Side-chain substitutions in an antibody Fv directed at an ATP-grasp amidoligase

The target is an ATP-grasp fold amidoligase family protein from Segatella copri.

Target sequence: MAENDLRDYKFFCFDGVPTYCQVISDRNTDEKIDFFDMQWEHLVGLVGLNDNVQNSEQDIPCPDSFLEMKLLAAKLANKLPFSRIDFYEINHRPYFGEITFFPADAFGSFRPMDWNDRMGDMITLNV

Starting Fv, with each chain numbered sequentially: VH: QVQLQQSGPGLVKPSQTLSLTCAISGDSASILDAVWNWIRQSPSRGLEWLGRISYSFTWRNDYALSVKSRITINPDTSKNQFSLQLNSVTPEDTAVYYCAREPLINGGRFEIWGQGTLVTVSS VL: DIQMTQSPSSLSASVGDRVTITCRASQTVEFVLAWYQQKPGKAPKLLIYAASNLQSGVPSRFSGSGSGTDFTLTISSLQPEDFATYYCQQAFDGSTFGQGTKVEIK

In silico complex, binder last:
């Protein structure tokens, strides 16, 4: 394995169901953001930060522990309308990082902009 | 509390297979709830991680590159134990062998160790 | 393989001394580093994990610091029961132990 920075795997969960995985790569050099669905299909062009961040120029392989991450994310997400469950992968296993209930830049932070609506429509509004 | 009890022969002839067993006991101690490791220790090489096994829909093994061609770690869920088999041993495999428990979530540490088993490889 | 190098290999100290042991990795292990204490005839005992987290039941005189490639174990006031050999262990990629540091009575 190259001496790249440790990747973040952030699972966006709606009503306890993991739906998208945000991957942050090369955090210390030229940070890249990529999104994948639960079949590890790349959502090309989707980025989720206010920075001028681009997709990785390299294919990002499915982590060895992807299935385990999905199961842990579902369990940790419980029945919440939205949560984001963050992992690293260390030694082919999930290493739990943190849970975020509402990302700081949730609304208006995705590009292309229609994804803000897509993500928002997946959250049941319970104000 | 989880406890690990090792068993197996302490003398093995060169070219034979080293075989050890680690029994897991204690309240709520299940082989399915952790990552299970084998480590050995010798004066010449010090502490050396050999491999591990864990369950997630299926059993997964990770083996150290240095022994990958000779090692097998197997679970026995009915007996709540796991085993080490190291094929084609030489005197360089003489060591104290330990089994160890690693947390399933946020691992990277061996929190509970078996008592150790000295295995001598000689004719 | 990631090589782990401890310094010093041995040291002599008196009860009450502050003892510092370092561990250097040949490449980054991020935060995935543990420290163990081993007494003769016994299995290693976990002291510190994830670089700086104190294992339950371990006295607070033990502390760990560092990240990436350089790590330190500190014993703030050495006690008679602390004379032992100490090992660092990375678990970022496989697992590798340092060669050990023996702490002896001066």

Every structure and outcome described here is a computed view of the interface, and none is a laboratory measurement.

The first design makes the substitution F92V in VL, where Phe92 of the starting reference rests against target Leu6. The change is predicted to be strongly deleterious. The Fv can no longer be placed reliably on the target, so no new contacts can be assigned. Valine may be too short to cover the leucine as the ring does.

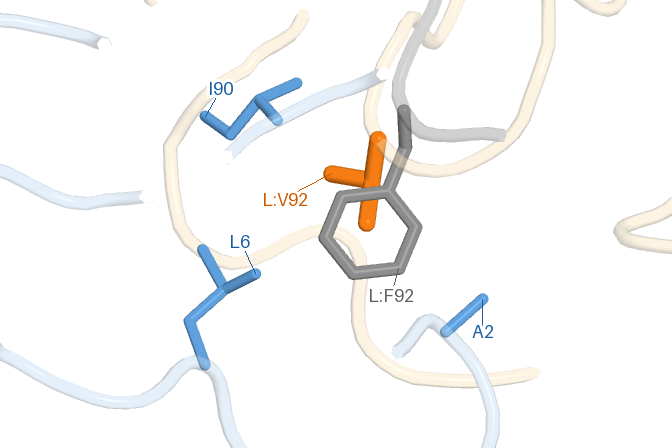
VL F92V near target Ala2, Leu6 and Ile90, with the old side chain in gray, the new one in orange and target residues in blue. Here and below, any dashes link polar atoms that lie close in one sampled model; the text counts only contacts that most of the models share.

VH L104D replaces a CDR-H3 leucine that lies against target Arg93 and hydrogen-bonds to it through the backbone. This is expected to reduce affinity greatly. Although aspartate could in principle pair with arginine, no dependable binding geometry emerges. The position may need nonpolar bulk more than a complementary charge.

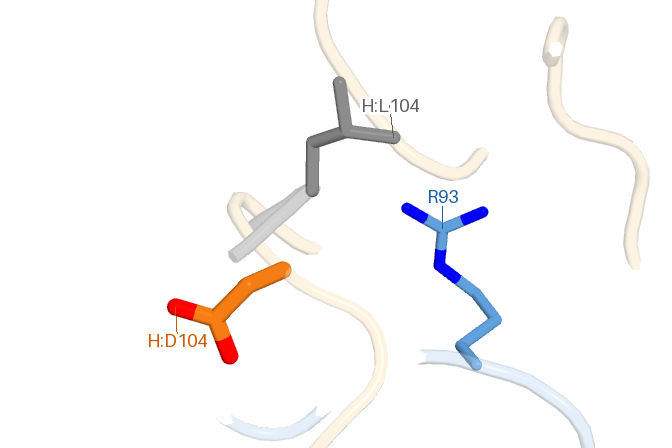
VH L104D beside target Arg93, with the variant laid onto the pose of the earlier design.

VL Phe31, in CDR-L1, contacts target Tyr88, Ile90 and Tyr95, and F31G removes its side chain. The substitution is predicted to be very harmful. The arrangement of the complex becomes uncertain, plausibly because glycine both vacates a hydrophobic patch and loosens the loop.

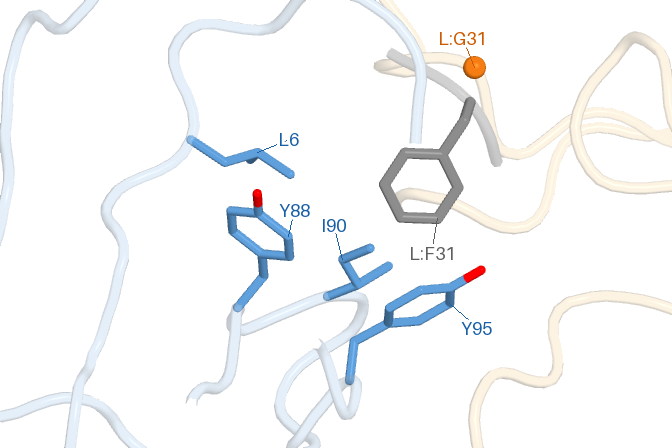
VL F31G with target Leu6, Tyr88, Ile90 and Tyr95.

VL S52N alters a CDR-L2 serine that has no persistent contact with the target. It is predicted to be neutral and is not retained. Asparagine finds no steady partner either, so exchanging small polar residues here probably goes unnoticed by the target.

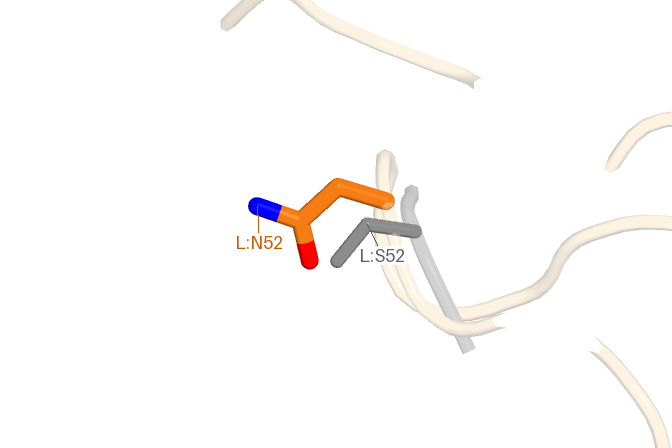
VL S52N, with no target residue near enough to be drawn.

In CDR-L3, VL A91K changes an alanine whose backbone hydrogen-bonds to target Asn91. A large reduction in affinity is expected. No trustworthy complex is obtained, but a backbone bond requires close approach, which may leave little room for a long, charged lysine.

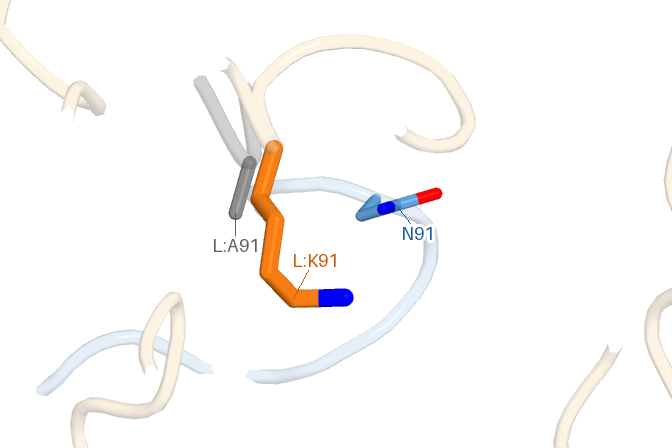
VL A91K beside target Asn91.

With the starting Fv still the reference, VH G108F puts phenylalanine in place of a CDR-H3 glycine that makes no stable target contact. This substitution is expected to enhance affinity, and the design becomes the reference. The ring lies against target Ile90, Arg93 and Tyr95, and VL Phe92 gains a backbone-to-backbone hydrogen bond with target Asn91. Meanwhile VH Arg52 loses its hydrogen bond and packing with target Asn91, and VH Phe57 leaves target Leu67. Filling unused space beside the patch held by VL Phe31 apparently outweighs these losses.

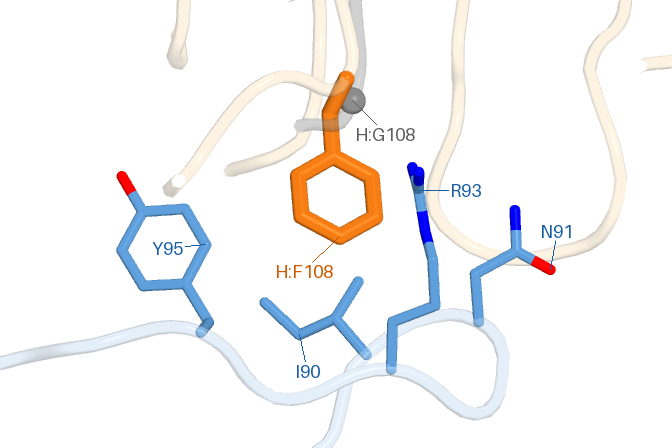
VH G108F among target Ile90, Asn91, Arg93 and Tyr95.

VH Ser56 of CDR-H2 only grazes target Glu68 in this reference, and the next design carries S56R. The change is predicted to be beneficial and is carried forward with G108F. VH Arg56 packs against target Glu68 and forms a salt bridge with it, while VH Phe57 also comes into contact with that glutamate. The new arginine touches target Arg93 as well, bringing like charges together, but the salt bridge and added packing seem to more than pay for the repulsion.

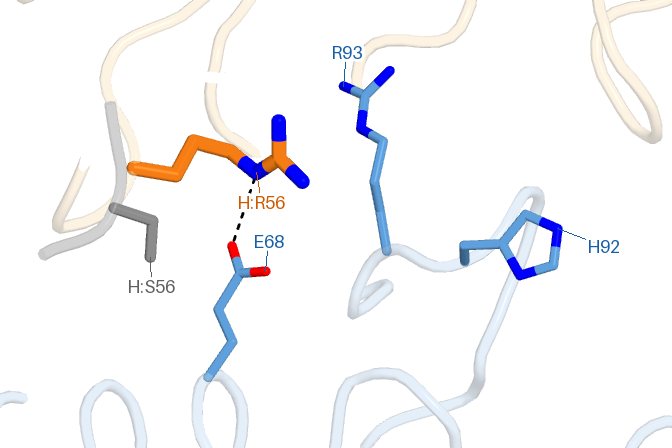
VH S56R with target Glu68, His92 and Arg93.

VL A50I enlarges a CDR-L2 alanine in marginal contact with target Tyr95. Affinity is expected to stay about the same, and the reference stands. Isoleucine also merely brushes the tyrosine, suggesting that its extra carbons bury little more of the target.

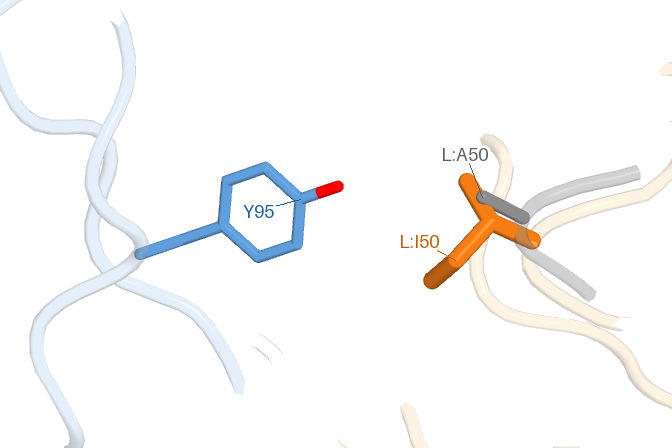
VL A50I near target Tyr95.

VH R56N revisits the arginine that pairs with target Glu68 and lies against target Arg93. The substitution is predicted to be harmful, so arginine stays. Asparagine still touches target Glu68 but cannot form a salt bridge, and VH Phe57 loses contact with target Glu68 and Leu72. Since both serine and asparagine fare worse than arginine, charge and reach probably matter more here than polarity alone.

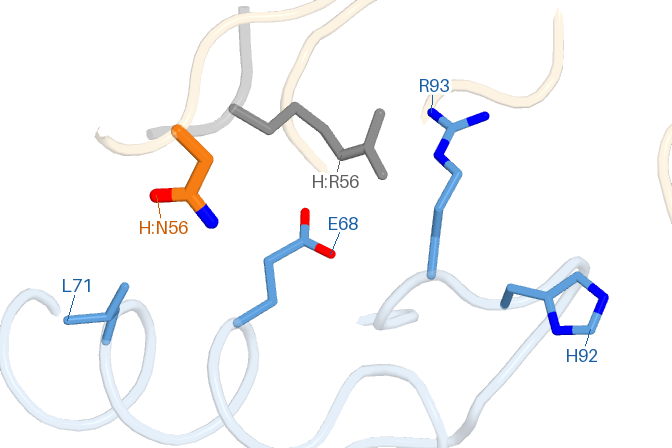
VH R56N with target Glu68, Leu71, His92 and Arg93.

VL Gly94, in CDR-L3, hydrogen-bonds through its backbone to target Asn91, and G94Y gives it an aromatic side chain. This is predicted to be harmless but brings no gain and is not kept. Tyrosine preserves the bond and adds no contact. A backbone interaction can evidently survive a large substitution, presumably where the side chain has room.

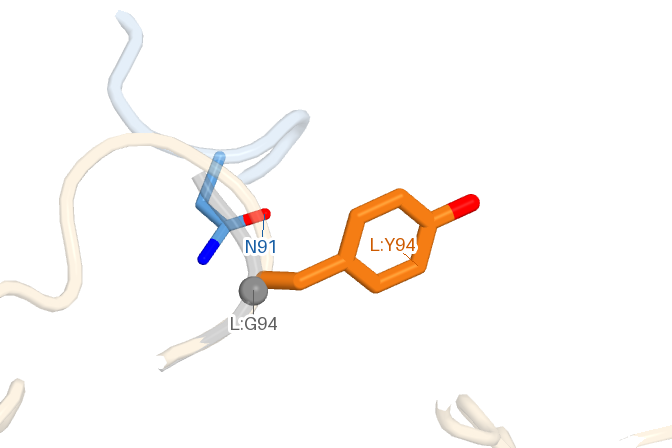
VL G94Y beside target Asn91.

VH L104V shortens the CDR-H3 leucine, which in the present reference touches target Arg93 only lightly. It is expected to reduce affinity. Valine makes a backbone hydrogen bond to that arginine, while VL Glu30 loses its bond to the backbone of target Asp5. The local contacts do not readily explain the result. As aspartate also fares poorly here, leucine may help to shape the loop.

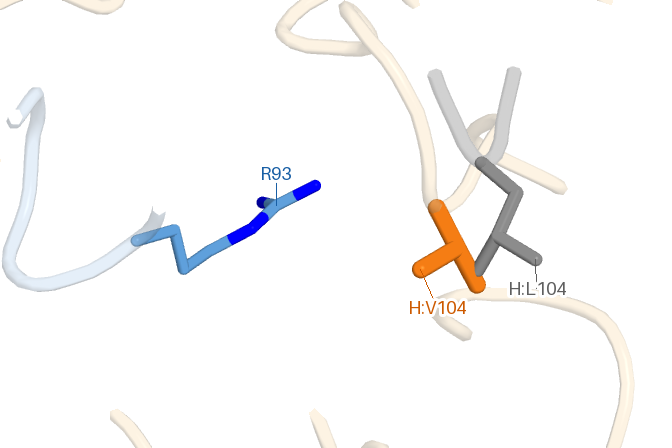
VH L104V beside target Arg93.

VH Asn106 of CDR-H3 rests on target Tyr95 and Phe96 and hydrogen-bonds to the backbone of the latter. The substitution N106I is predicted to be strongly deleterious. Isoleucine retains contact with target Phe96 but loses the hydrogen bond and the tyrosine. Packing shifts elsewhere: VH Phe57 trades target Leu72 for Leu67, VH Ile105 picks up target Leu72, and VL Phe92 replaces VL Phe31 on target Ile90. The missing bond is a likely cause, although branching close to the backbone could also disturb the loop.

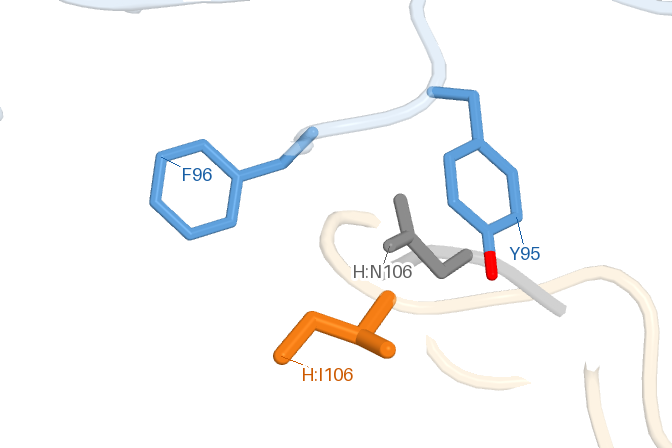
VH N106I with target Tyr95 and Phe96.

VH N106L exchanges the same asparagine, with its hold on target Tyr95 and Phe96, for a residue closer to it in shape. Again affinity is expected to fall sharply. Leucine contacts only target Phe96. The hydrogen bonds from VL Glu30 to target Asp5 and from VL Ala91 to target Asn91 disappear, as does the contact of VH Phe57 with target Leu72. Together the two designs point to the amide itself, since neither hydrocarbon side chain can bond to the target backbone.

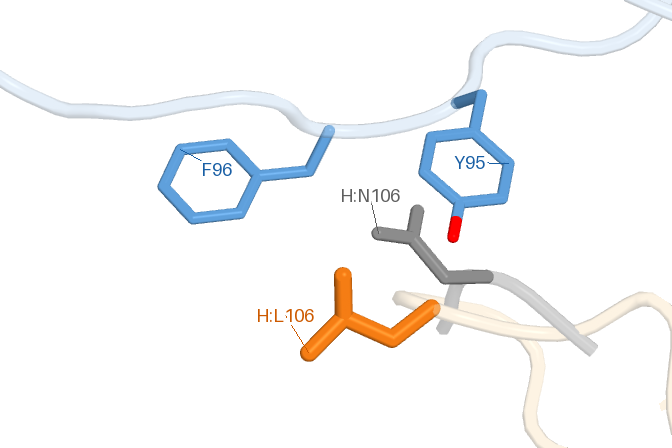
VH N106L with target Tyr95 and Phe96.

VL F31S replaces the ring that now spans target Asn4, Leu6, Tyr88, Ile90 and Tyr95. The design is predicted to be deleterious, and the reference is unchanged. Serine keeps no lasting contact with the target. As with glycine, a small residue seems unable to bridge the target's N-terminal loop and the neighboring strands.

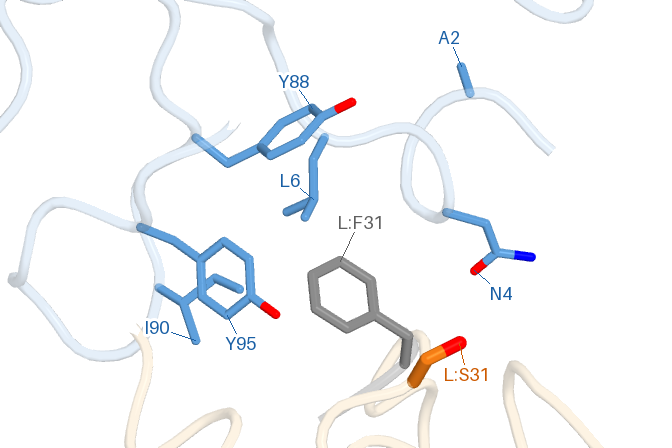
VL F31S with target Ala2, Asn4, Leu6, Tyr88, Ile90 and Tyr95.

VH I105Y changes a CDR-H3 isoleucine that just reaches target Phe96. The substitution is predicted to be helpful and is adopted. Tyrosine packs against target Glu68, Leu72 and Phe96 and hydrogen-bonds to the glutamate, while VH Arg56 ceases to pack against target Arg93. Tyrosine probably suits this mixed surface by offering a ring to the nonpolar residues and a hydroxyl to the carboxylate.

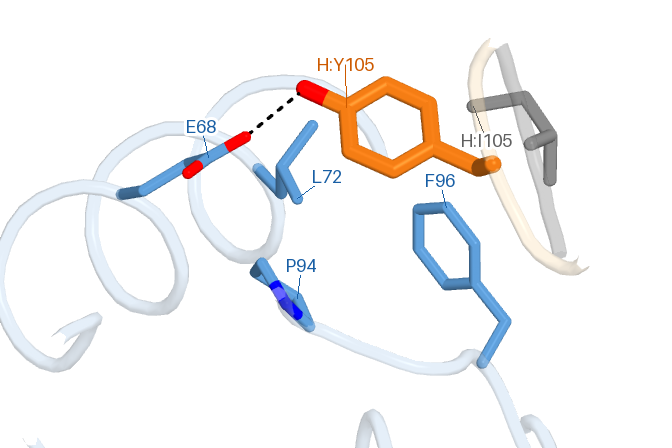
VH I105Y with target Glu68, Leu72, Pro94 and Phe96.

The best design overall combines VH S56R, I105Y and G108F with an unchanged VL, and is predicted to bind far better than the starting Fv.

Final sequence: VH: QVQLQQSGPGLVKPSQTLSLTCAISGDSASILDAVWNWIRQSPSRGLEWLGRISYRFTWRNDYALSVKSRITINPDTSKNQFSLQLNSVTPEDTAVYYCAREPLYNGFRFEIWGQGTLVTVSS VL: DIQMTQSPSSLSASVGDRVTITCRASQTVEFVLAWYQQKPGKAPKLLIYAASNLQSGVPSRFSGSGSGTDFTLTISSLQPEDFATYYCQQAFDGSTFGQGTKVEIK

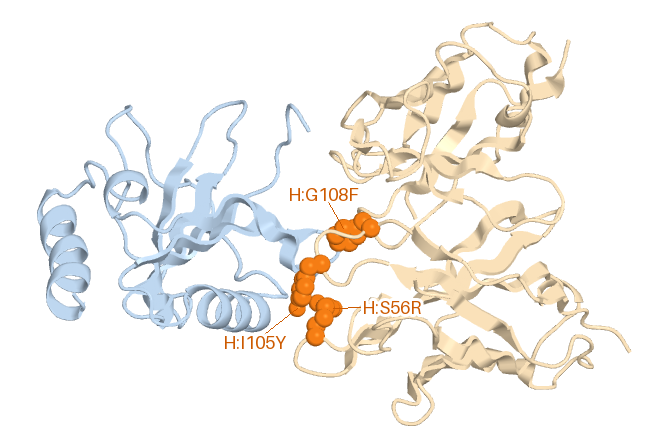
The whole final complex, with the target in pale blue, the Fv in pale orange and the side chains that differ from the start as orange spheres.

For this target, the predictions favor aromatic side chains over the nonpolar surface formed by its Leu6, Ile90 and Tyr95, supplied by phenylalanines at VL 31, VL 92 and VH 108. At the target helix they favor partners for Glu68: a long cation at VH 56 and a hydrogen-bonding ring at VH 105, with VH Phe57 covering target Leu71, Leu72 and Lys75 alongside. They also favor asparagine at VH 106 to bond with the backbone of target Phe96, leucine at VH 104, and alanine at VL 91, whose backbone joins that of VL 94 in holding target Asn91. The final model includes salt bridges from VH Arg60 to target Glu68 and from VH Glu102 to target Arg93, though no substitution tests them.

The predictions weigh against shrinking the VL aromatics, replacing the VH 106 amide with a hydrocarbon, removing the charge at VH 56, or introducing lysine at VL 91 or aspartate or valine at VH 104. Added bulk at VL 50, 52 or 94 makes little predicted difference, and enlargement is favored only where the new side chain reaches a chemically matching part of the target.